Interviewer: The target is a HEAT repeat domain-containing protein from Bacteroidota, and the binder is a nanobody. Each chain is numbered sequentially as shown.
Target: MIKSDAKLKNIISVFSSGNKKLIAEAIDLLRDEQPFEGVIGLLVSLYDQTGNDDIKRAVESFMNDLKDQAVVPEVISEIRKGWKPQTISMLVSSCWQSGLNYSTHSSDLADVFIEGDYVTAVECMTVIEEFINEVSRNEKDEIIRKIEKSHFPPGSEKTALTAELISILKS
Starting nanobody: QVQLQESGGGLVQAGGSLRLSCAASGNISNFIAMGWYRQAPGKEREFVAGILNGLIAYADSVKGRFTISRDNAKNTVYLQMNSLKPEDTAVYYCAALGAVDGANYWGQGTQVTVSS

The two are predicted to dock like this:
Amino acid sequence: MIKSDAKLKNIISVFSSGNKKLIAEAIDLLRDEQPFEGVIGLLVSLYDQTGNDDIKRAVESFMNDLKDQAVVPEVISEIRKGWKPQTISMLVSSCWQSGLNYSTHSSDLADVFIEGDYVTAVECMTVIEEFINEVSRNEKDEIIRKIEKSHFPPGSEKTALTAELISILKS
Amino acid sequence: QVQLQESGGGLVQAGGSLRLSCAASGNISNFIAMGWYRQAPGKEREFVAGILNGLIAYADSVKGRFTISRDNAKNTVYLQMNSLKPEDTAVYYCAALGAVDGANYWGQGTQVTVSS
């Protein structure tokens, strides 16, 4: 359980009492500081629940600007939660937009490719392409086997995308 | 139209306890965040306690004495106030951030008076 600190107290106070402009500004200020434990989960949950486009854009910008490689496991953990499709696709998109190295999570990205909607699968393939040269032949073969064991209905919108990903992993 | 309504305020002796409730009415179905603020005469409104997606924070002056909790099914937040002191005397306001509309809502306030 996270104990309160000044940053957490400030964010909770702004969110419970502030207007949406103040909330977006508070999120923007977090971009200049090292994220505290739990902030990614908090912002992802906000993104998933809000109908406000300014707040969504602020969270998206925060995720795309992550600089600390240490946050990668937390981002992957959030991707594997049961968020709405739009939220999952935004998080996967941040993996390549932030420039952080996700190559150690290639198996997780393959799972999300298989399980996700078309937009999410496109984002997963983009992330995998970014780090493909850092993935071992053994890991590529494991991902291919995992994808081949998955069953998509004939004519699935992901059929061509799957063939393309397998081709990339084999080359 | 969404309204927040506080209840449970009143007069209590120092060392005593009160439990405040804040319930939502109207068309809003869910809140991302809910919190309690207070305003003593002649002072600025100040944060007391809040909940944001399961994360909880307290003002330093109330830690260990006050406990915030939430019933998500009812969109209701509670403030259990123990070991009350005269300096806790204030109007207590509930505030919330609506999940869908992203708007902030405030209640009308409930008076808490702690006698020495």
The structures and binding outcomes discussed here are all computed from models of the two proteins together; none is a measurement. The first mutant carries I56Y, in the second binding loop (CDR2). How does it compare with the starting design, our first template?

Designer: It is predicted to be harmless, with affinity about level, so the template stays as it is. Ile56 only grazes the target's Leu8 and Ile12, and Tyr56 only grazes Ile12. With so little contact either way, a larger aromatic ring probably has little to gain or lose here.

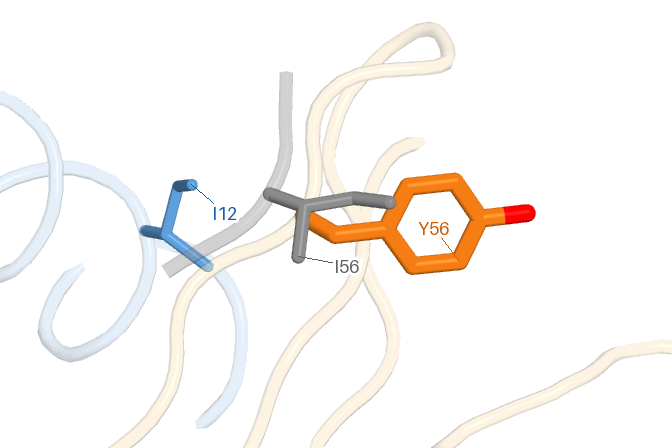
I56Y beside the target's Ile12, with the old side chain in gray, the new one in orange and the target in blue. Throughout, dashed lines are the polar contacts of just the one model drawn; the discussion ignores those that don't recur across predictions.

Interviewer: Next is A99P, in the third loop, CDR3. What does proline do there?

Designer: The predicted effect is positive, and A99P joins the template. Ala99 brushes Gln49, Thr50 and Gly51 of the target. Pro99 forms a backbone-to-backbone hydrogen bond with Gly51, a role Val100 held before. Elsewhere, the binder's Trp106 gains a hydrogen bond to the backbone of Ser17, while Phe47 loses its contact with Lys9 and Leu97 its contact with Phe15. Those gains and losses are mixed, so they don't settle why the mutant comes out ahead.

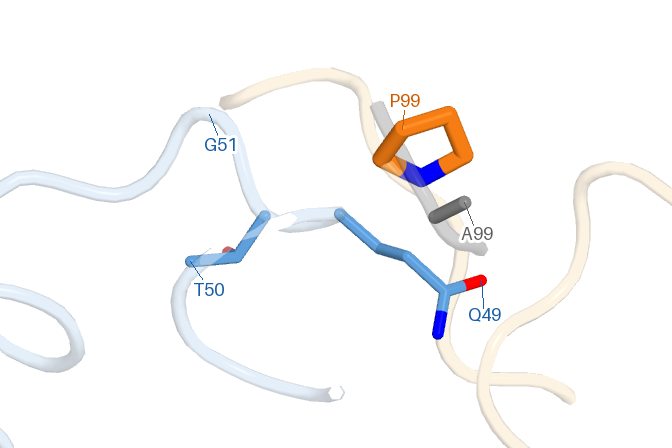
A99P beside the target's Gln49, Thr50 and Gly51.

Interviewer: Now two changes together, I32S + P99V. Position 32 is in the first loop, CDR1. What happens?

Designer: Predicted affinity falls sharply, and the template is kept. Ile32 rests against Leu46, Gln49 and Thr50, whereas Ser32 holds no steady contact. Val99 loses the bond to Gly51 and only skims Leu46 and Gln49. The whole binder also shifts, and Tyr37 gives up its hydrogen bonds to the backbone of Ser13 and Ser17. Small, polar serine probably replaces isoleucine's greasy surface poorly, but the two changes can't be separated here.

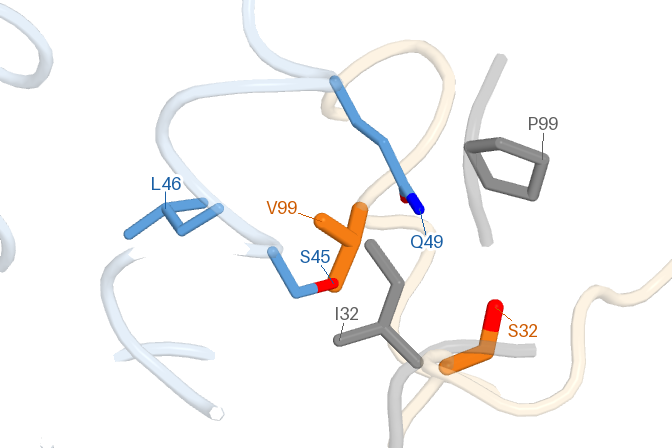
I32S + P99V near the target's Ser45, Leu46 and Gln49, with the old binder laid onto the new pose.

Interviewer: What about a gentler change at that first-loop position, I32L on its own?

Designer: This one is predicted to be harmful, though less drastically than the last pair. Leu32 still touches Gln49 and Thr50 but loses Leu46. The two side chains are equally greasy and differ only in where they branch, so shape may matter at this spot as well as greasiness. The template keeps Ile32.

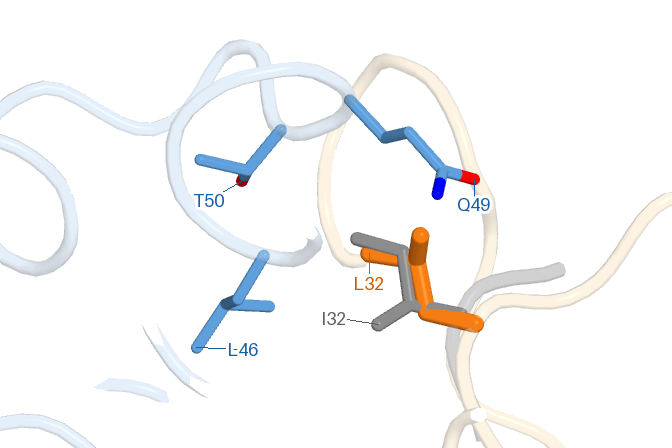
I32L beside the target's Leu46, Gln49 and Thr50.

Interviewer: Its neighbor is next: F31V, also in the first loop.

Designer: Predicted affinity is far lower, and the change is dropped. Phe31 has no steady contact with the target in the template, and the model can't place the valine mutant with any confidence. The contacts therefore don't explain the loss. They do warn that a residue can matter without visibly touching the target.

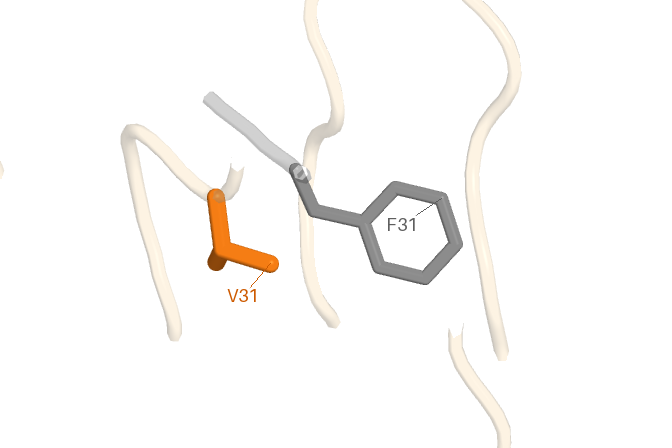
F31V, with no target residue close enough to be drawn.

Interviewer: And F31G, which removes that side chain altogether?

Designer: Again the predicted effect is strongly negative, and again no trustworthy pose emerges. Valine is greasy but not aromatic, and glycine has no side chain at all, so the aromatic ring may be what this position needs. That is an inference from two losses, since no contact shows it. Phe31 stays in the template.

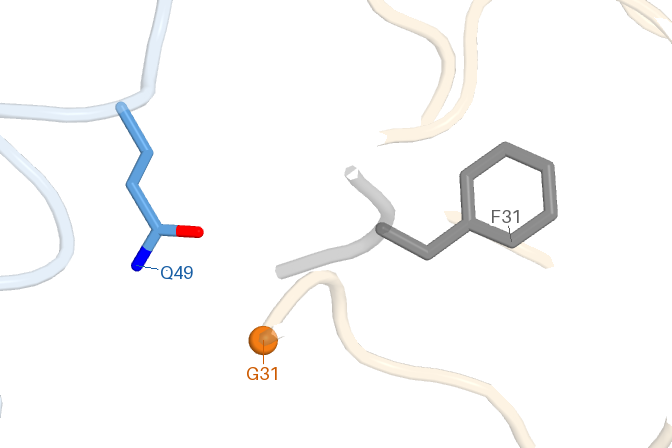
F31G near the target's Gln49, with the mutant laid onto the earlier design's pose.

Interviewer: Back to the third loop for a double mutant, A96Y + L97M. How does it fare?

Designer: Much worse, by prediction, so neither change is kept. In the template, Ala96 lightly touches Ser16, Ser17 and Gly18, while Leu97 rests on Gly18, Lys20 and Ile23. The mutant has no reliable pose, so its new contacts can't be read. Tyrosine is far bulkier than alanine and may not fit at 96, but the pair doesn't show which change does the damage.

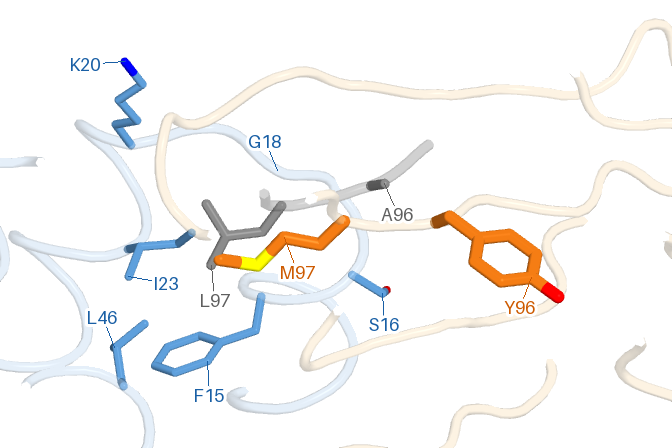
A96Y + L97M around the target's Phe15, Ser16, Gly18, Lys20, Ile23 and Leu46.

Interviewer: The next mutant has V100E, a greasy residue swapped for an acidic one in the same loop.

Designer: Predicted affinity rises, and V100E enters the template alongside A99P. Val100 makes a hydrogen bond to Lys20 through its backbone. Glu100 loses that bond and only grazes Lys20, so the listed contacts don't account for the gain. A negative charge in a neighborhood with a positive lysine is a plausible part of the answer.

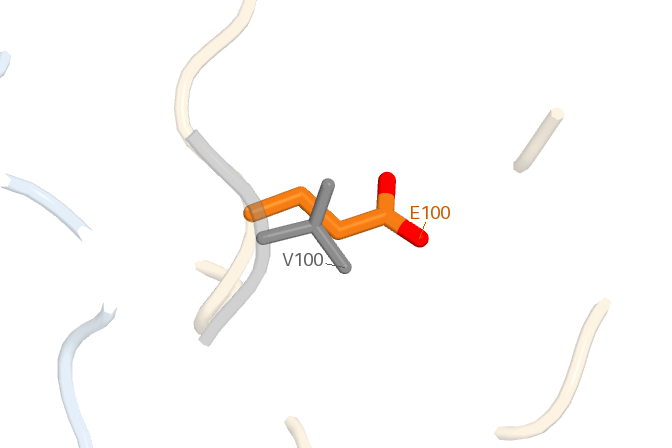
V100E, with no target residue close enough to be drawn.

Interviewer: Then comes G102I, a little further along the third loop.

Designer: The predicted effect is negative, and the template is unchanged. Gly102 has a backbone hydrogen bond to Lys20. Ile102 keeps it and adds contacts with Lys20, Leu46, Gln49 and Thr50. Meanwhile Ile32 loses Thr50, Ala95 loses Ser17, Leu97 loses Lys20, and the binder's Lys63 comes close to the target's Lys9, which has the same charge. The bulky side chain probably gains its contacts at its neighbors' expense.

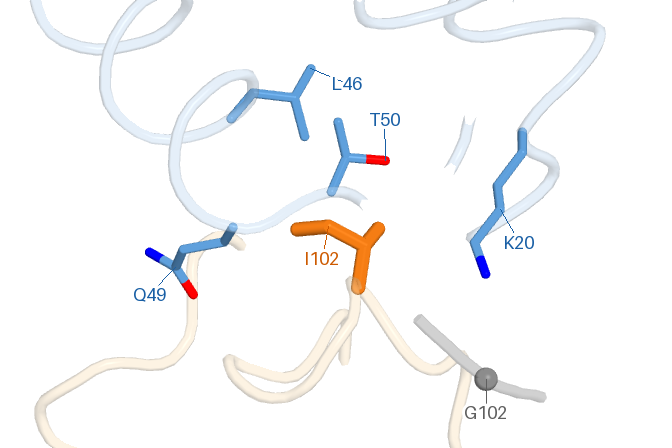
G102I beside the target's Lys20, Leu46, Gln49 and Thr50, with the old binder laid onto the new pose.

Interviewer: Now a very small change in the second loop, A57S.

Designer: Predicted affinity is lower, and Ala57 is retained. Both alanine and serine rest on Lys9 and Ile12, so the contact list looks the same. The added hydroxyl is polar and gains no hydrogen bond, which may be a poor trade beside greasy Ile12.

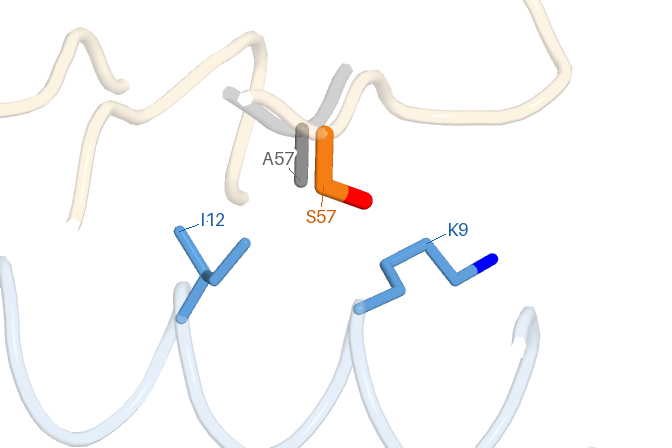
A57S beside the target's Lys9 and Ile12.

Interviewer: I32L returns on the current template, this time with a partner: I32L + N104P.

Designer: The pair is predicted to be harmful, and the template stands. Leu32 keeps Leu46 but loses Gln49 and Thr50. At the end of the third loop, Asn104 touches Gly18 and Asn19, while Pro104 touches only Gly18. Asp101 does gain a hydrogen bond to the backbone of Asn52. Less contact at both changed positions fits the result, but the pair alone can't divide the blame.

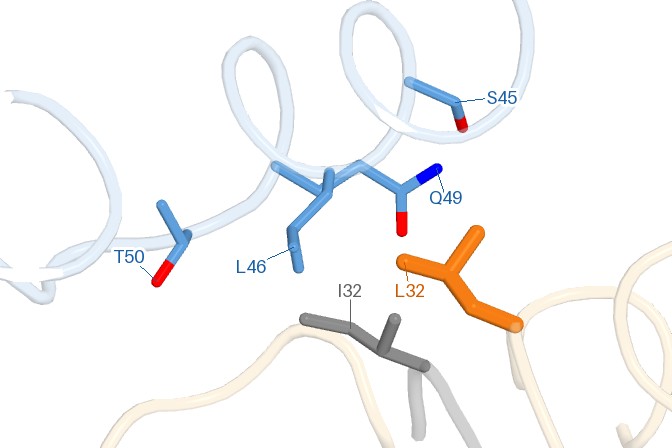
I32L from this pair, beside the target's Ser45, Leu46, Gln49 and Thr50.

Interviewer: How does I32L do by itself on that same template?

Designer: Predicted affinity drops a long way, further than with N104P alongside. Leu32 again keeps Leu46 and loses Gln49 and Thr50. So leucine is costly here without any partner, and N104P, if anything, seems to soften the loss. Ile32 remains.

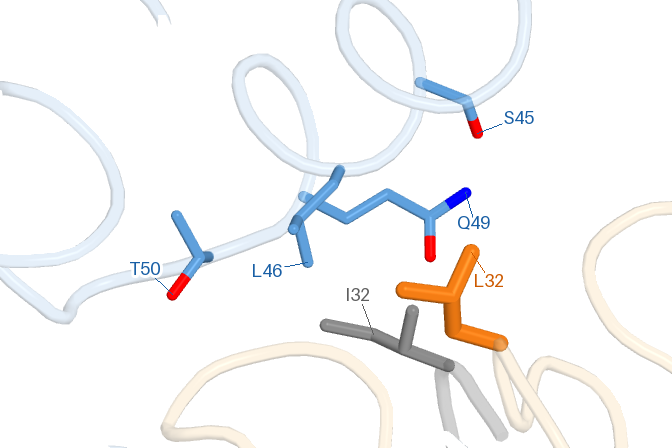
I32L alone, beside the target's Ser45, Leu46, Gln49 and Thr50.

Interviewer: Another pair: G35I + A95Q, one at the edge of the first loop and one in the third.

Designer: It is predicted to be very harmful, and both changes are discarded. Gly35 barely meets Ser16, while Ile35 reaches Ile12. Ala95 sits on Ser17, while Gln95 contacts Ser16 and hydrogen-bonds to its backbone. These gains come with a shifted pose in which Ile32 loses Gln49 and Thr50 and Ala33 loses Ser16. Two larger side chains probably push the binder out of place, though either one might be responsible.

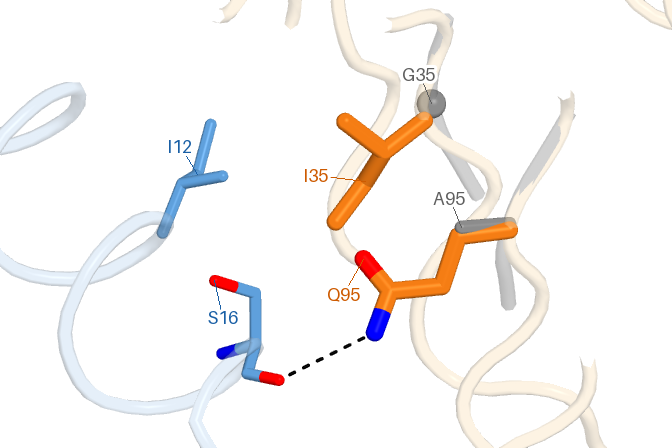
G35I + A95Q beside the target's Ile12 and Ser16, with the old binder laid onto the new pose.

Interviewer: Here is a mutant with an acidic residue facing Lys20: I51L + L97D.

Designer: The predicted effect is strongly negative, and the template is kept. Asp97 does form a salt bridge with Lys20, and it still touches Gly18 and Ile23. At position 51, in the second loop, both residues merely graze Ile12. One likely reason is that a charged side chain is a poor match for greasy Ile23, and the salt bridge doesn't make up for it. I51L came along too, so the case against aspartate isn't airtight.

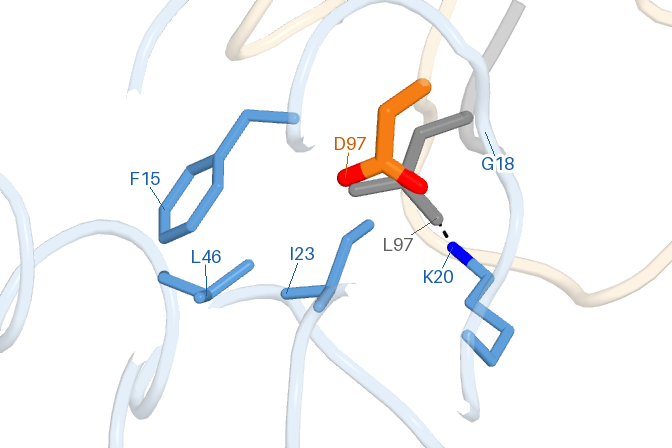
L97D beside the target's Phe15, Gly18, Lys20, Ile23 and Leu46.

Interviewer: The residue next door is also a candidate for an acid: G98E.

Designer: Predicted affinity falls heavily, and Gly98 stays. Neither glycine nor glutamate touches the target steadily here. The effects appear elsewhere: Phe47 gains Lys9 and Ile12, and Leu52 gains Ile11, but Ile32 loses Thr50, Tyr37 loses Ser16 and Leu97 loses Lys20. A large charged side chain may disturb the loop around it, though the contacts don't prove that.

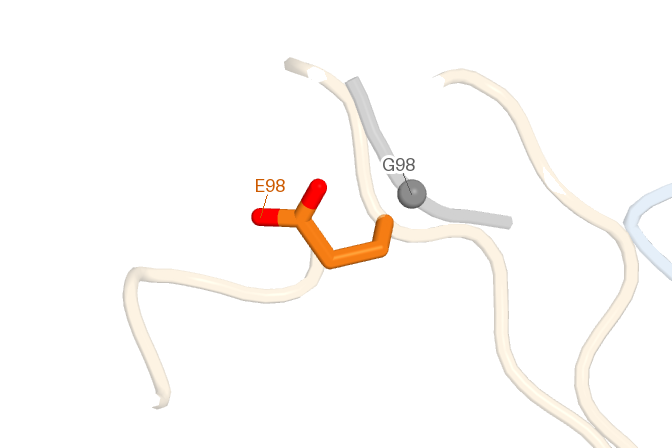
G98E, with no target residue close enough to be drawn.

Interviewer: Next, two changes that both trim side chains: L52A + N104G.

Designer: Predicted affinity is higher, and both changes join the template. Leu52, in the second loop, rests on Ile12, Phe15 and Leu42, while Ala52 only grazes Leu42. Gly104 just brushes Gly18. Despite those losses, Asn53 gains a hydrogen bond to the backbone of Gly41 and a contact with Ser45, and Phe47 gains Lys9. The smaller side chains may let their neighbors settle closer, but the credit can't be split between them.

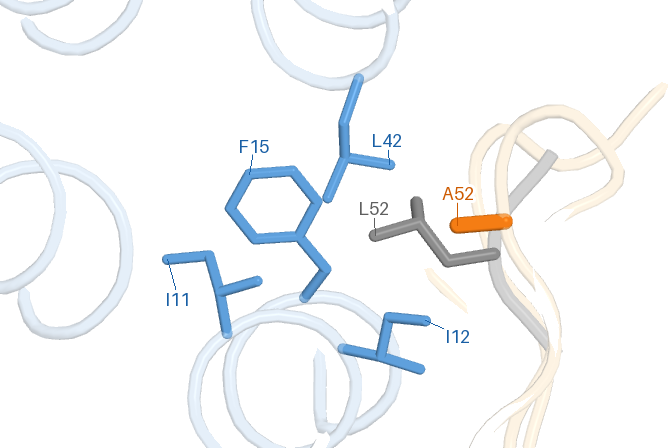
L52A beside the target's Ile11, Ile12, Phe15 and Leu42.

Interviewer: And N53T + G104H, on that updated template?

Designer: This mutant is predicted to bind far more weakly, so the template is not changed. Thr53 keeps Leu42 but loses Ser45 and the hydrogen bond to Gly41. His104 gains contacts with Ser17 and Gly18, plus a hydrogen bond to Gly18's backbone. Yet Ile32 loses Thr50, and Ala96 loses its backbone bond with Ser16. Losing asparagine's polar contact probably hurts, but histidine's bulk may share the blame.

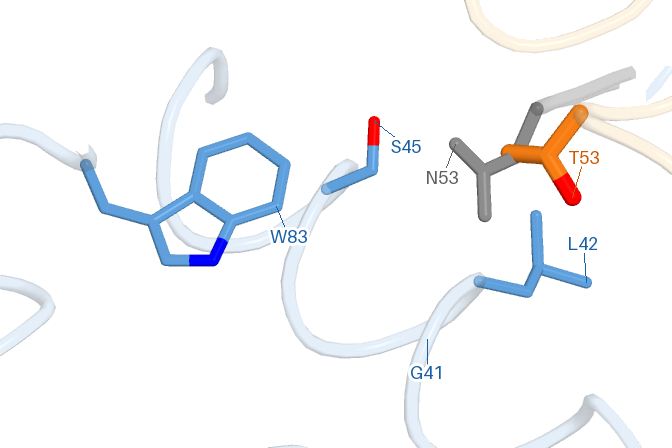
N53T beside the target's Gly41, Leu42, Ser45 and Trp83.

Interviewer: Which design stands as the overall best?

Designer: It is the template with A99P, V100E, L52A and N104G, and its predicted affinity is far higher than the starting design's. In its modeled complex, Glu100 forms a salt bridge with the target's Lys84.
Best design: QVQLQESGGGLVQAGGSLRLSCAASGNISNFIAMGWYRQAPGKEREFVAGIANGLIAYADSVKGRFTISRDNAKNTVYLQMNSLKPEDTAVYYCAALGPEDGAGYWGQGTQVTVSS

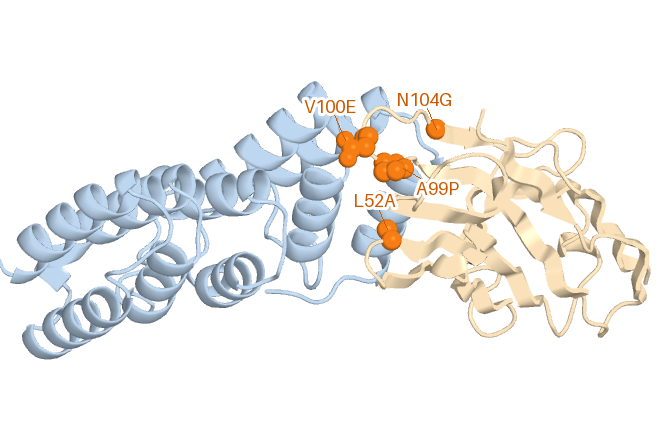
The whole final complex, with the target in pale blue, the binder in pale orange and the side chains that differ from the start as orange spheres.

Interviewer: So what does this target want from a binder?

Designer: The predictions favor a greasy, well-shaped contact at position 32, where isoleucine meets Leu46, Gln49 and Thr50. Leucine lowers predicted affinity every time it is tried, and serine does so alongside P99V. They also favor phenylalanine at 31, even though it shows no steady contact.

In the second loop, they favor small, nonpolar alanine at 57, against Lys9 and Ile12. Asparagine at 53 bonds to Gly41's backbone, and its one replacement fares badly, though in a pair. Alanine at 52 does well together with glycine at 104. Position 56 tolerates a swap.

In the third loop, proline at 99 and glutamate at 100 each help on their own. Acid is not welcome everywhere, however: glutamate at 98 is harmful, and aspartate at 97 fails in a pair despite reaching Lys20. Leucine at 97, against Gly18 and Ile23, remains the favored choice, with methionine also failing only in a pair. Glycine is favored at 98 and 102.

Tyr37, Asp60 and Trp106 also hold the modeled interface, through hydrogen bonds to Ser13, Ser16 and Ser17 and a salt bridge with Lys9, but no change tests them. What the predictions advise against is bulk in the tight third loop, polar groups that replace greasy contacts, and judging a change by its own new contacts while its neighbors lose theirs.